# Editing an antibody Fv against a molybdopterin synthase subunit

The target was the molybdopterin synthase sulfur carrier subunit from Bacillaceae: MIKVLFFAELEEIVGTREFTIDQTEMTALEVKEFLKKQFPTLPVDRAMMAVNEEYVEETDVVKANDIVAFIPPVSGG

The starting Fv, with its heavy chain (HC) and light chain (LC) each numbered sequentially, was: VH: QVQLVQSGAEVKKPGASVKVSCKASGYTFTSHSLHWVRQAPGQGLEWMGRISPRSGTAKYAPRLQDRVTMTRDTSTSTVYMELSSLRSEDTAVYYCARLTITLYTDRYAEAYWGQGTTVTVSS VL: DVVMTQSPLSLPVTLGQPASISCKSSQSLLNAFGYNMLNWFQQRPGQSPRRLIYKGSNRDSGVPDRFSGSGSGTDFTLKISRVEAEDVGVYYCMQVLPTQATFGQGTRLEIK

Structure prediction before any mutation:
Amino acid sequence: MIKVLFFAELEEIVGTREFTIDQTEMTALEVKEFLKKQFPTLPVDRAMMAVNEEYVEETDVVKANDIVAFIPPVSGG
Amino acid sequence: QVQLVQSGAEVKKPGASVKVSCKASGYTFTSHSLHWVRQAPGQGLEWMGRISPRSGTAKYAPRLQDRVTMTRDTSTSTVYMELSSLRSEDTAVYYCARLTITLYTDRYAEAYWGQGTTVTVSS
Amino acid sequence: DVVMTQSPLSLPVTLGQPASISCKSSQSLLNAFGYNMLNWFQQRPGQSPRRLIYKGSNRDSGVPDRFSGSGSGTDFTLKISRVEAEDVGVYYCMQVLPTQATFGQGTRLEIK
Repeated sequence: MIKVLFFAELEEIVGTREFTIDQTEMTALEVKEFLKKQFPTLPVDRAMMAVNEEYVEETDVVKANDIVAFIPPVSGG
Repeated sequence: QVQLVQSGAEVKKPGASVKVSCKASGYTFTSHSLHWVRQAPGQGLEWMGRISPRSGTAKYAPRLQDRVTMTRDTSTSTVYMELSSLRSEDTAVYYCARLTITLYTDRYAEAYWGQGTTVTVSS
Repeated sequence: DVVMTQSPLSLPVTLGQPASISCKSSQSLLNAFGYNMLNWFQQRPGQSPRRLIYKGSNRDSGVPDRFSGSGSGTDFTLKISRVEAEDVGVYYCMQVLPTQATFGQGTRLEIK
């Protein structure tokens, strides 16, 4: 299972901090697309995405027991 | 115990390429990114990039991105940094380093540096 | 690109006296969770660098408590409360943001 964490305004939109995807392997892009279907108003494309506390690209693989986090973007300055 | 052991010194001519290895041991290789940092003689530290051993994805310093490639081999717990089109200014000690810090938790990860690899570019 | 500016670049200090090194970032290093993504490193002559401070103010394991980090956002300071002979070397700040990392120019600490 893949665990997803939502922070700040993303948590408010989803209504929960945690969500679990019953899959053993997905790309980061596939996780985004899955979440868009589950939560149509969630602005995943504007959030930064991390897996196990490291920022990732859309082609990165996410495996079972990984923790995916959606993080509001850091403001400049 | 965590160790990062780098390949030996290299002497290269301008225009050639160099590939430096860094073998990790003593921890779960795929759980930490590795950074490459170089230092020309008498100069400061220059960040070259980092690679995620889990995915193989790398981020490069913009000044070097056209010439640097980072790869890894999970079966040997080894990362590689290749720098092409070498110039005399690329003469430096090249370090690999584990410098993990957490984004949203307060967990500590100890930092480790390789011993450094001297690359000399001369005609 | 994020620019990291250290001052001073050369710091002669009398043994037993305090030392202070400034690092300024061209953009805020504070992330959404309140962590400053800023590290401090020491490089003694002829050695690999050593991390002293992570996330702006946290000492790494084994680092003496005479070293302290402070600051937030764009302005950071490394302090040594009483300089010892073994503290001779070059000190670097380093930012870590999602797309890249950057070192400051370095501050050479010398005993005068």

All structures and outcomes were computed rather than measured, with the effect of each change judged from a prediction of the complex.

1. The first design combined HC Ser52→Thr, Arg54→Lys and Thr102→Ile with LC Phe33→Met, and was predicted to bind worse than the starting Fv, which served as the reference. In that reference, HC Arg54 in CDR-H2 formed a salt bridge with target Asp66, while HC Ser52 only grazed target Glu54. HC Thr102 in CDR-H3 rested against target Glu53, and LC Phe33 in CDR-L1 lay against target Phe7 and Ile71. The edited Fv could not be placed reliably, so its contacts were unknown. Losing the guanidinium group or the aromatic ring might have mattered, but the four edits could not be separated.

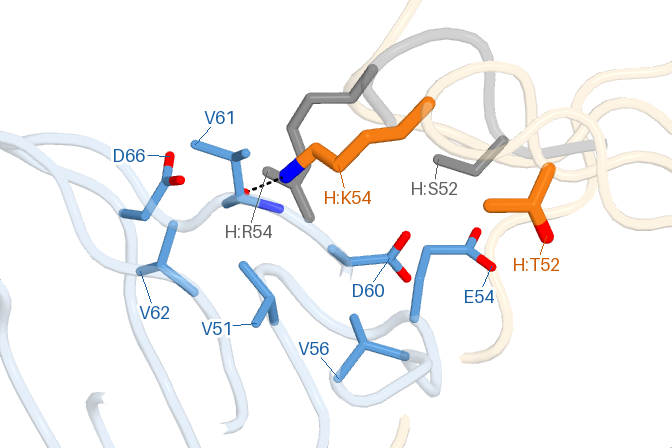
HC Arg54→Lys and Ser52→Thr, with old side chains in gray, new ones in orange and target residues, including Glu54, Asp60 and Asp66, in blue. Only one of the repeated predictions is pictured each time, with dashes for its possible hydrogen bonds; some don't hold up in repeat predictions, and the text doesn't count them.

2. With HC Ser33→Lys, Tyr104→His and Thr105→Lys, the Fv was expected to be a much weaker binder than the reference. HC Ser33 in CDR-H1 had hydrogen-bonded to target Glu54, and HC Thr105 to target Glu53. HC Tyr104 had covered the target's strand residues Leu5, Phe7 and Ala69, as well as touching Glu53 and making a backbone hydrogen bond to it. No dependable model of the new complex emerged. Lysines might seem natural partners for those glutamates, but they may have been too long to replace small hydroxyl side chains, and histidine offered less hydrophobic surface than tyrosine.

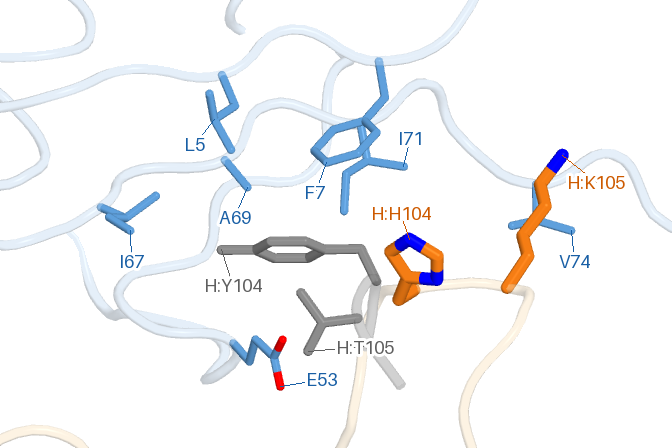
HC Tyr104→His and Thr105→Lys beside target Leu5, Phe7, Glu53 and Ala69.

3. HC Ser55→Lys and Thr105→Tyr, together with LC Phe33→Leu, gave a design predicted to bind far worse. HC Ser55 had made no consistent contact in the reference, whereas HC Thr105 had held target Glu53 and LC Phe33 had met target Phe7 and Ile71. The new binding geometry was uncertain. Crowding of the glutamate by tyrosine and poorer hydrophobic coverage by leucine were both plausible, though neither was tested alone.

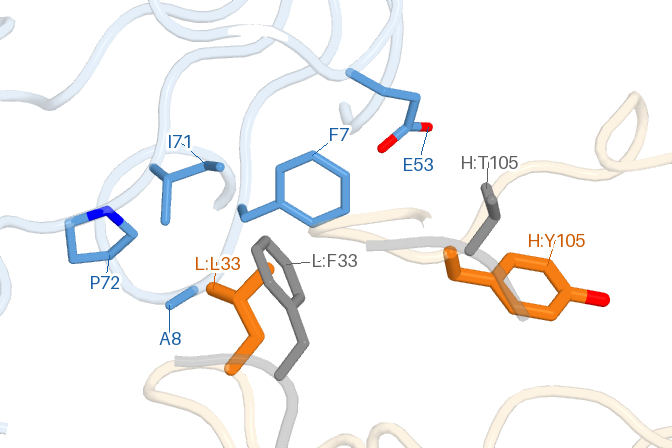
LC Phe33→Leu and HC Thr105→Tyr with target Phe7, Glu53, Ile71 and Pro72.

4. This design carried HC Arg50→Val and Arg54→Tyr plus LC Ala32→Val and Pro98→Met, and was predicted to bind about as well as the reference. HC Tyr54 replaced the salt bridge to target Asp66 with a hydrogen bond and leaned on target Lys63 and Asp66. HC Val50 gave up a faint contact with target Tyr55, and LC Val32, like the alanine, only skimmed the target around Ile71 and Pro72. In CDR-L3, LC Met98 kept the proline's contacts with target Met48 and Tyr55, and LC Thr99 now reached that tyrosine too. The edits were either tolerated or offset one another, and none was carried forward.

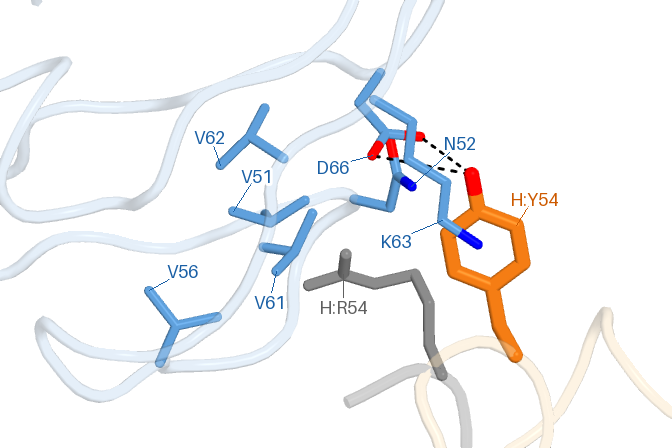
HC Arg54→Tyr among target Val51, Asn52, Lys63 and Asp66.

5. The single edit HC Leu103→Lys was expected to make a much weaker binder. In the reference, this CDR-H3 leucine had nestled against target Glu53 and Tyr55, with a backbone hydrogen bond to the glutamate. With lysine there, the Fv found no convincing position on the target. The site probably needed a branched, nonpolar side chain against the tyrosine ring, and a nearby acid was apparently not enough to make a positive charge welcome.

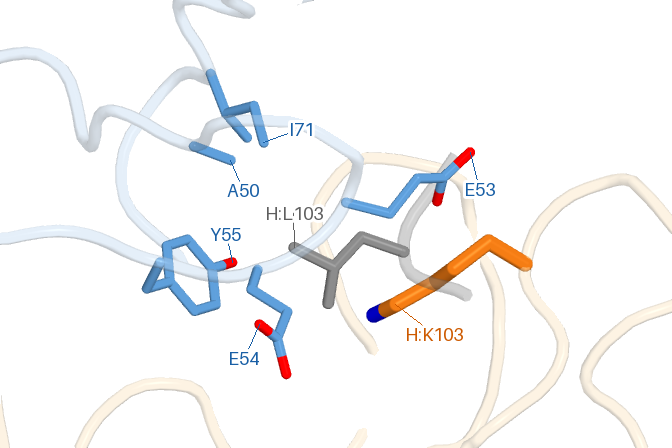
HC Leu103→Lys, laid onto the reference pose, near target Glu53, Glu54 and Tyr55.

6. The single edit HC Ser52→Arg was expected to make a much stronger binder. Where serine had scarcely reached target Glu54, arginine extended from CDR-H2 along target Glu54, Val56 and Asp60 and formed a salt bridge with the aspartate. The likely explanation was that a long, positive side chain filled underused space facing an acidic loop, adding packing and charge pairing while sacrificing very little. This design became the reference.

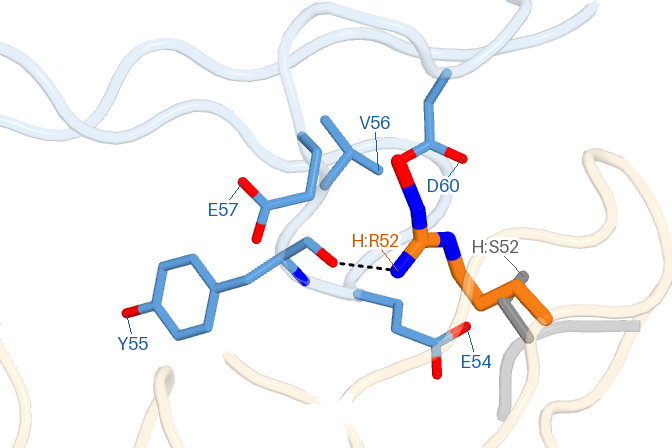
HC Ser52→Arg with target Glu54, Val56, Glu57 and Asp60.

7. After HC Ile101→Val, HC Tyr104→Phe and LC Ala32→Ile, the Fv was predicted to bind better than the new reference. HC Val101 remained as marginal to target Glu53 as the isoleucine had been. HC Phe104 retained the contacts with target Leu5, Phe7, Glu53 and Ala69, including the backbone hydrogen bond, so the hydroxyl looked dispensable. The clearest difference was at LC Ile32, which settled against target Ile71 and Pro72, on a surface alanine had only brushed. That added hydrophobic contact was a plausible source of the gain, although it was not isolated. All three edits passed into the reference.

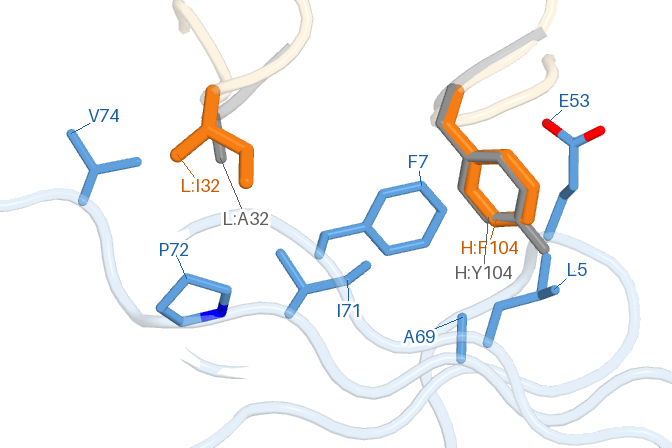
HC Tyr104→Phe and LC Ala32→Ile alongside target Leu5, Phe7, Ile71 and Pro72.

8. A design with HC Arg52→Met, Thr57→His and Phe104→Lys was predicted to bind far worse. In the reference, HC Arg52 had formed salt bridges with both Glu54 and Asp60 of the target, HC Thr57 had hydrogen-bonded to the same aspartate, and HC Phe104 had occupied the hydrophobic strand surface. The new complex was too uncertain to read contacts from. The edits removed a charge and a hydroxyl from the acidic loop's partners and put a charge where an aromatic ring had been, so both regions may have suffered.

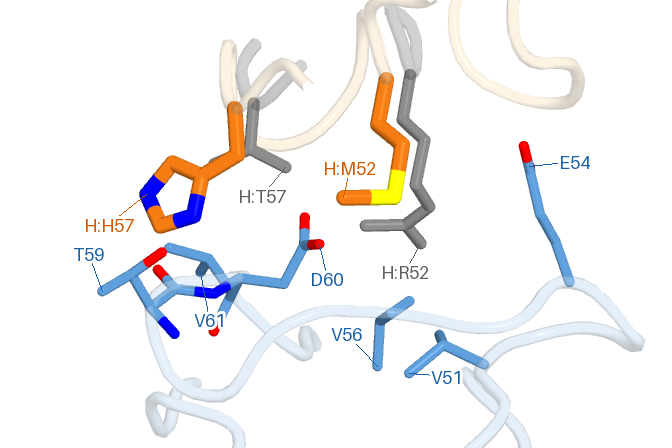
HC Arg52→Met and Thr57→His, superimposed on the reference pose, with target Glu54, Val56 and Asp60.

9. HC Ser31→Asp, Arg52→Phe, Thr105→Ser and Arg107→Lys together were expected to yield a much weaker binder. HC Phe52 still lay against target Glu54 and Val56 but could form no salt bridges, and HC Ser105 kept a hydrogen bond to target Glu53 without the threonine's packing or backbone bond. HC Asp31 came just within reach of target Glu54, a like charge, and HC Lys107 lost a glancing contact with target Glu53. The Fv also shifted, giving HC Ser33, Ser55 and Thr57 new contacts with the acidic loop while HC Arg50 lost its salt bridge to target Glu54 and its hydrogen bond to the backbone of target Tyr55. The lost charge pairing probably outweighed those additions, though no one edit could be blamed.

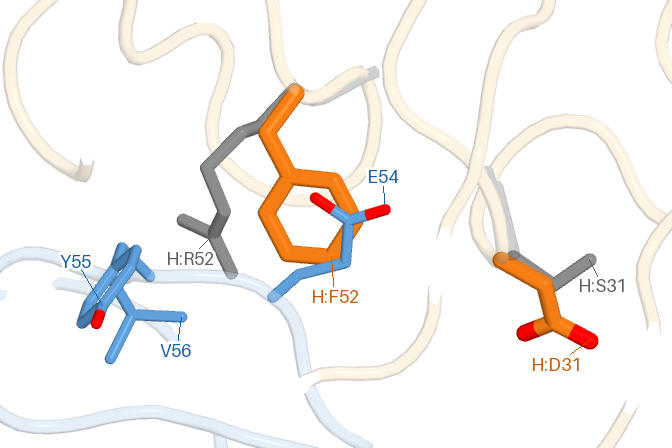
HC Arg52→Phe and Ser31→Asp near target Glu54, Tyr55 and Val56, with the reference laid onto the new pose.

10. LC Pro98→Gly on its own left predicted binding essentially unchanged. Proline had sat against target Met48 and Tyr55, whereas glycine hardly touched the tyrosine. Neighbouring LC Thr99 picked up contact with that ring, and framework HC Arg72 no longer lay close to the like charge of target Lys63. These adjustments may have compensated, or the proline may have contributed little. The reference kept its proline.

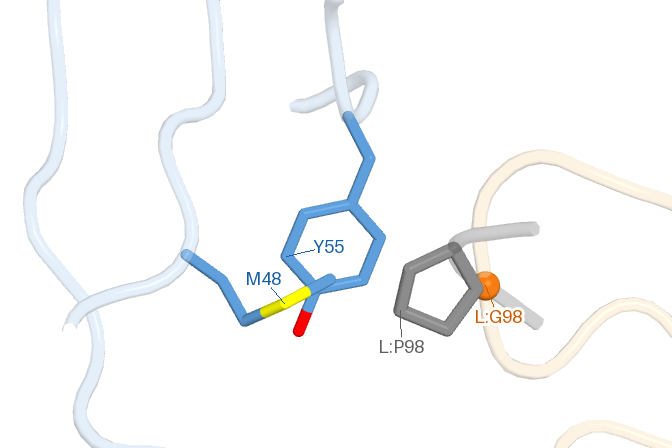
LC Pro98→Gly beside target Met48 and Tyr55.

11. The combination of HC Phe104→Tyr, Arg107→Lys and Tyr108→Pro with LC Ile32→Ala was predicted to bind far worse. HC Tyr104 made the same contacts as phenylalanine, but LC Ala32 surrendered the close fit against target Ile71 and Pro72. HC Lys107 lost the arginine's slight touch on target Glu53, and HC position 108 had no stable contact before or after. Elsewhere, HC Arg50 again let go of target Glu54 and Tyr55, while HC Ser33 and Ser55 gained contacts. Since HC Tyr104 and LC Ala32 had both been present in design 6, the size of the drop suggested a further cost, perhaps from proline or lysine altering the shape of CDR-H3.

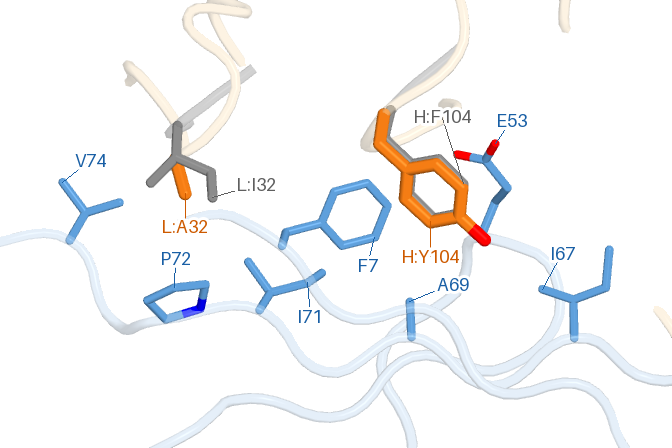
HC Phe104→Tyr and LC Ile32→Ala with target Phe7, Glu53, Ile71 and Pro72.

12. With HC Thr57→Lys alone, the design was expected to be a much weaker binder than the reference. Threonine had fitted against target Asp60 and hydrogen-bonded to it, and the lysine version could not be positioned with any certainty. Although lysine could in principle pair with aspartate, HC Arg52 already did so. A second long cation may have crowded or repelled that arginine while removing a well-placed hydroxyl.

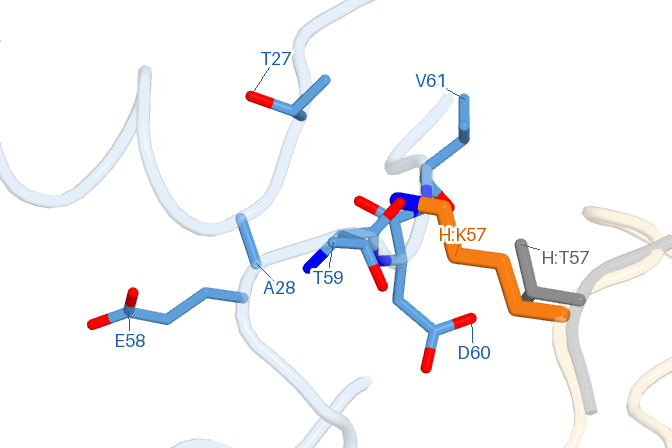
HC Thr57→Lys, overlaid on the reference pose, near target Thr59, Asp60 and Val61.

13. This design brought together HC Arg52→Ser, Leu103→Phe and Thr105→Asp with LC Ile32→Pro, and was predicted to bind far worse. No trustworthy arrangement was obtained, leaving only the old contacts as a guide. Serine undid the edit from design 6, removing the salt bridges to target Glu54 and Asp60, and aspartate put a negative charge where HC Thr105 had bonded to target Glu53. The other edits might also have disturbed the fit of HC Leu103 against target Tyr55 and of LC Ile32 against target Ile71 and Pro72.

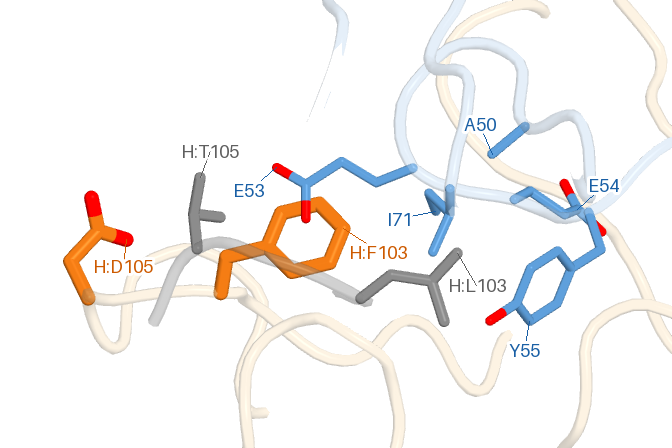
HC Leu103→Phe and Thr105→Asp, laid onto the reference pose, with target Glu53, Glu54 and Tyr55.

14. LC Phe33→Val by itself was expected to give a weaker binder. Phenylalanine had spanned target Phe7 and Ile71, but valine reached only Phe7. The effects spread to the other chain: HC Arg50 lost its salt bridge to target Glu54, HC Arg52 left target Val51, and HC Arg54 approached the like charge of target Lys63. New contacts from HC Ser55 to target Asp60 and from HC Phe104 to target Ala50 did not make up the difference. The large ring thus seemed to help seat the whole Fv.

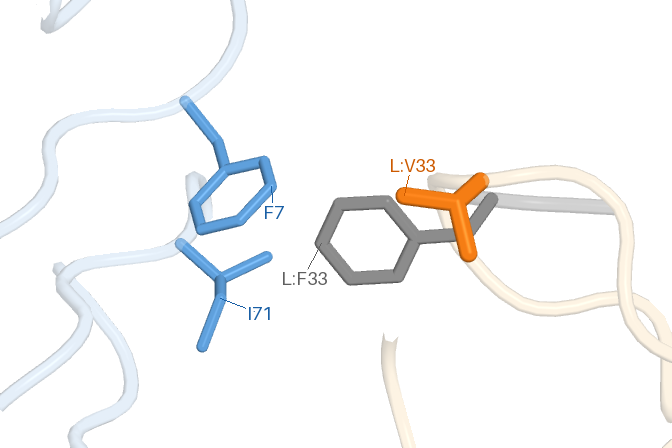
LC Phe33→Val next to target Phe7 and Ile71.

15. With HC Thr102→Arg and Phe104→Tyr plus LC Val96→Thr and Thr99→Met, the Fv was predicted to bind better. HC Arg102 rested on target Glu53 as threonine had, without forming a salt bridge. HC Tyr104 preserved the ring's contacts, and LC position 96 still had no regular target partner. LC Met99, however, lay along target Tyr55, Val56 and Glu57, where the reference's threonine had made no lasting contact. Its longer reach was the most evident explanation, though the edits were only tried as a group. This design became the reference.

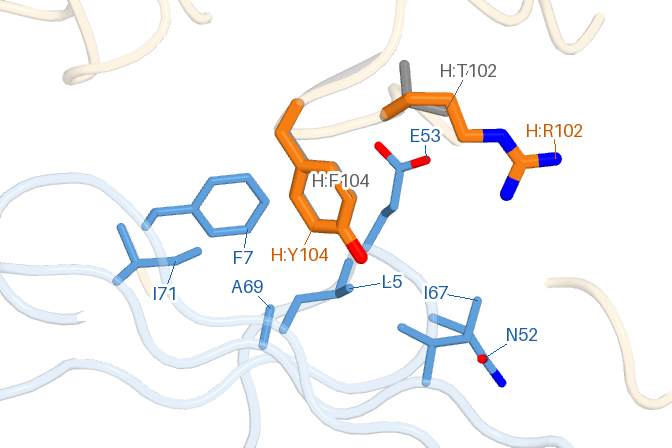
HC Phe104→Tyr and Thr102→Arg with target Leu5, Phe7, Asn52, Glu53 and Ala69.

Design 15 was the best overall and was predicted to bind far better than the starting Fv, with a confidently modelled interface. It carried HC Ser52→Arg, Ile101→Val and Thr102→Arg, and LC Ala32→Ile, Val96→Thr and Thr99→Met.

Its sequence was: VH: QVQLVQSGAEVKKPGASVKVSCKASGYTFTSHSLHWVRQAPGQGLEWMGRIRPRSGTAKYAPRLQDRVTMTRDTSTSTVYMELSSLRSEDTAVYYCARLTVRLYTDRYAEAYWGQGTTVTVSS VL: DVVMTQSPLSLPVTLGQPASISCKSSQSLLNIFGYNMLNWFQQRPGQSPRRLIYKGSNRDSGVPDRFSGSGSGTDFTLKISRVEAEDVGVYYCMQTLPMQATFGQGTRLEIK

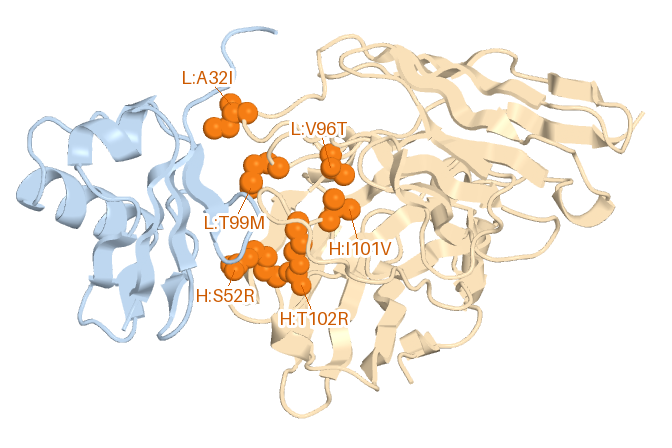
The whole final complex, with the target in pale blue, the binder in pale orange and side chains that differ from the start as orange spheres.

Against the target's acidic loops, the predictions favored arginine at HC position 52, the only edit to bring a gain on its own, paired with target Glu54 and Asp60. HC Arg50, Arg54 and Lys59 added salt bridges to target Glu54, Asp66 and Glu57, respectively, with small hydroxyl side chains such as HC Thr57 and Thr105 supplying hydrogen bonds. On the nonpolar surfaces, they favored HC Leu103 against target Tyr55, tyrosine or phenylalanine at HC position 104 over target Leu5, Phe7 and Ala69, and LC Phe33 across target Phe7 and Ile71. Larger hydrophobic residues at the edges, LC Ile32 and Met99, accompanied further predicted gains, while LC position 98 appeared tolerant. The predictions argued against shrinking LC Phe33, giving up HC Arg52, or putting lysine in place of closely fitted residues such as HC Thr57 and Leu103 simply because a target acid lay nearby.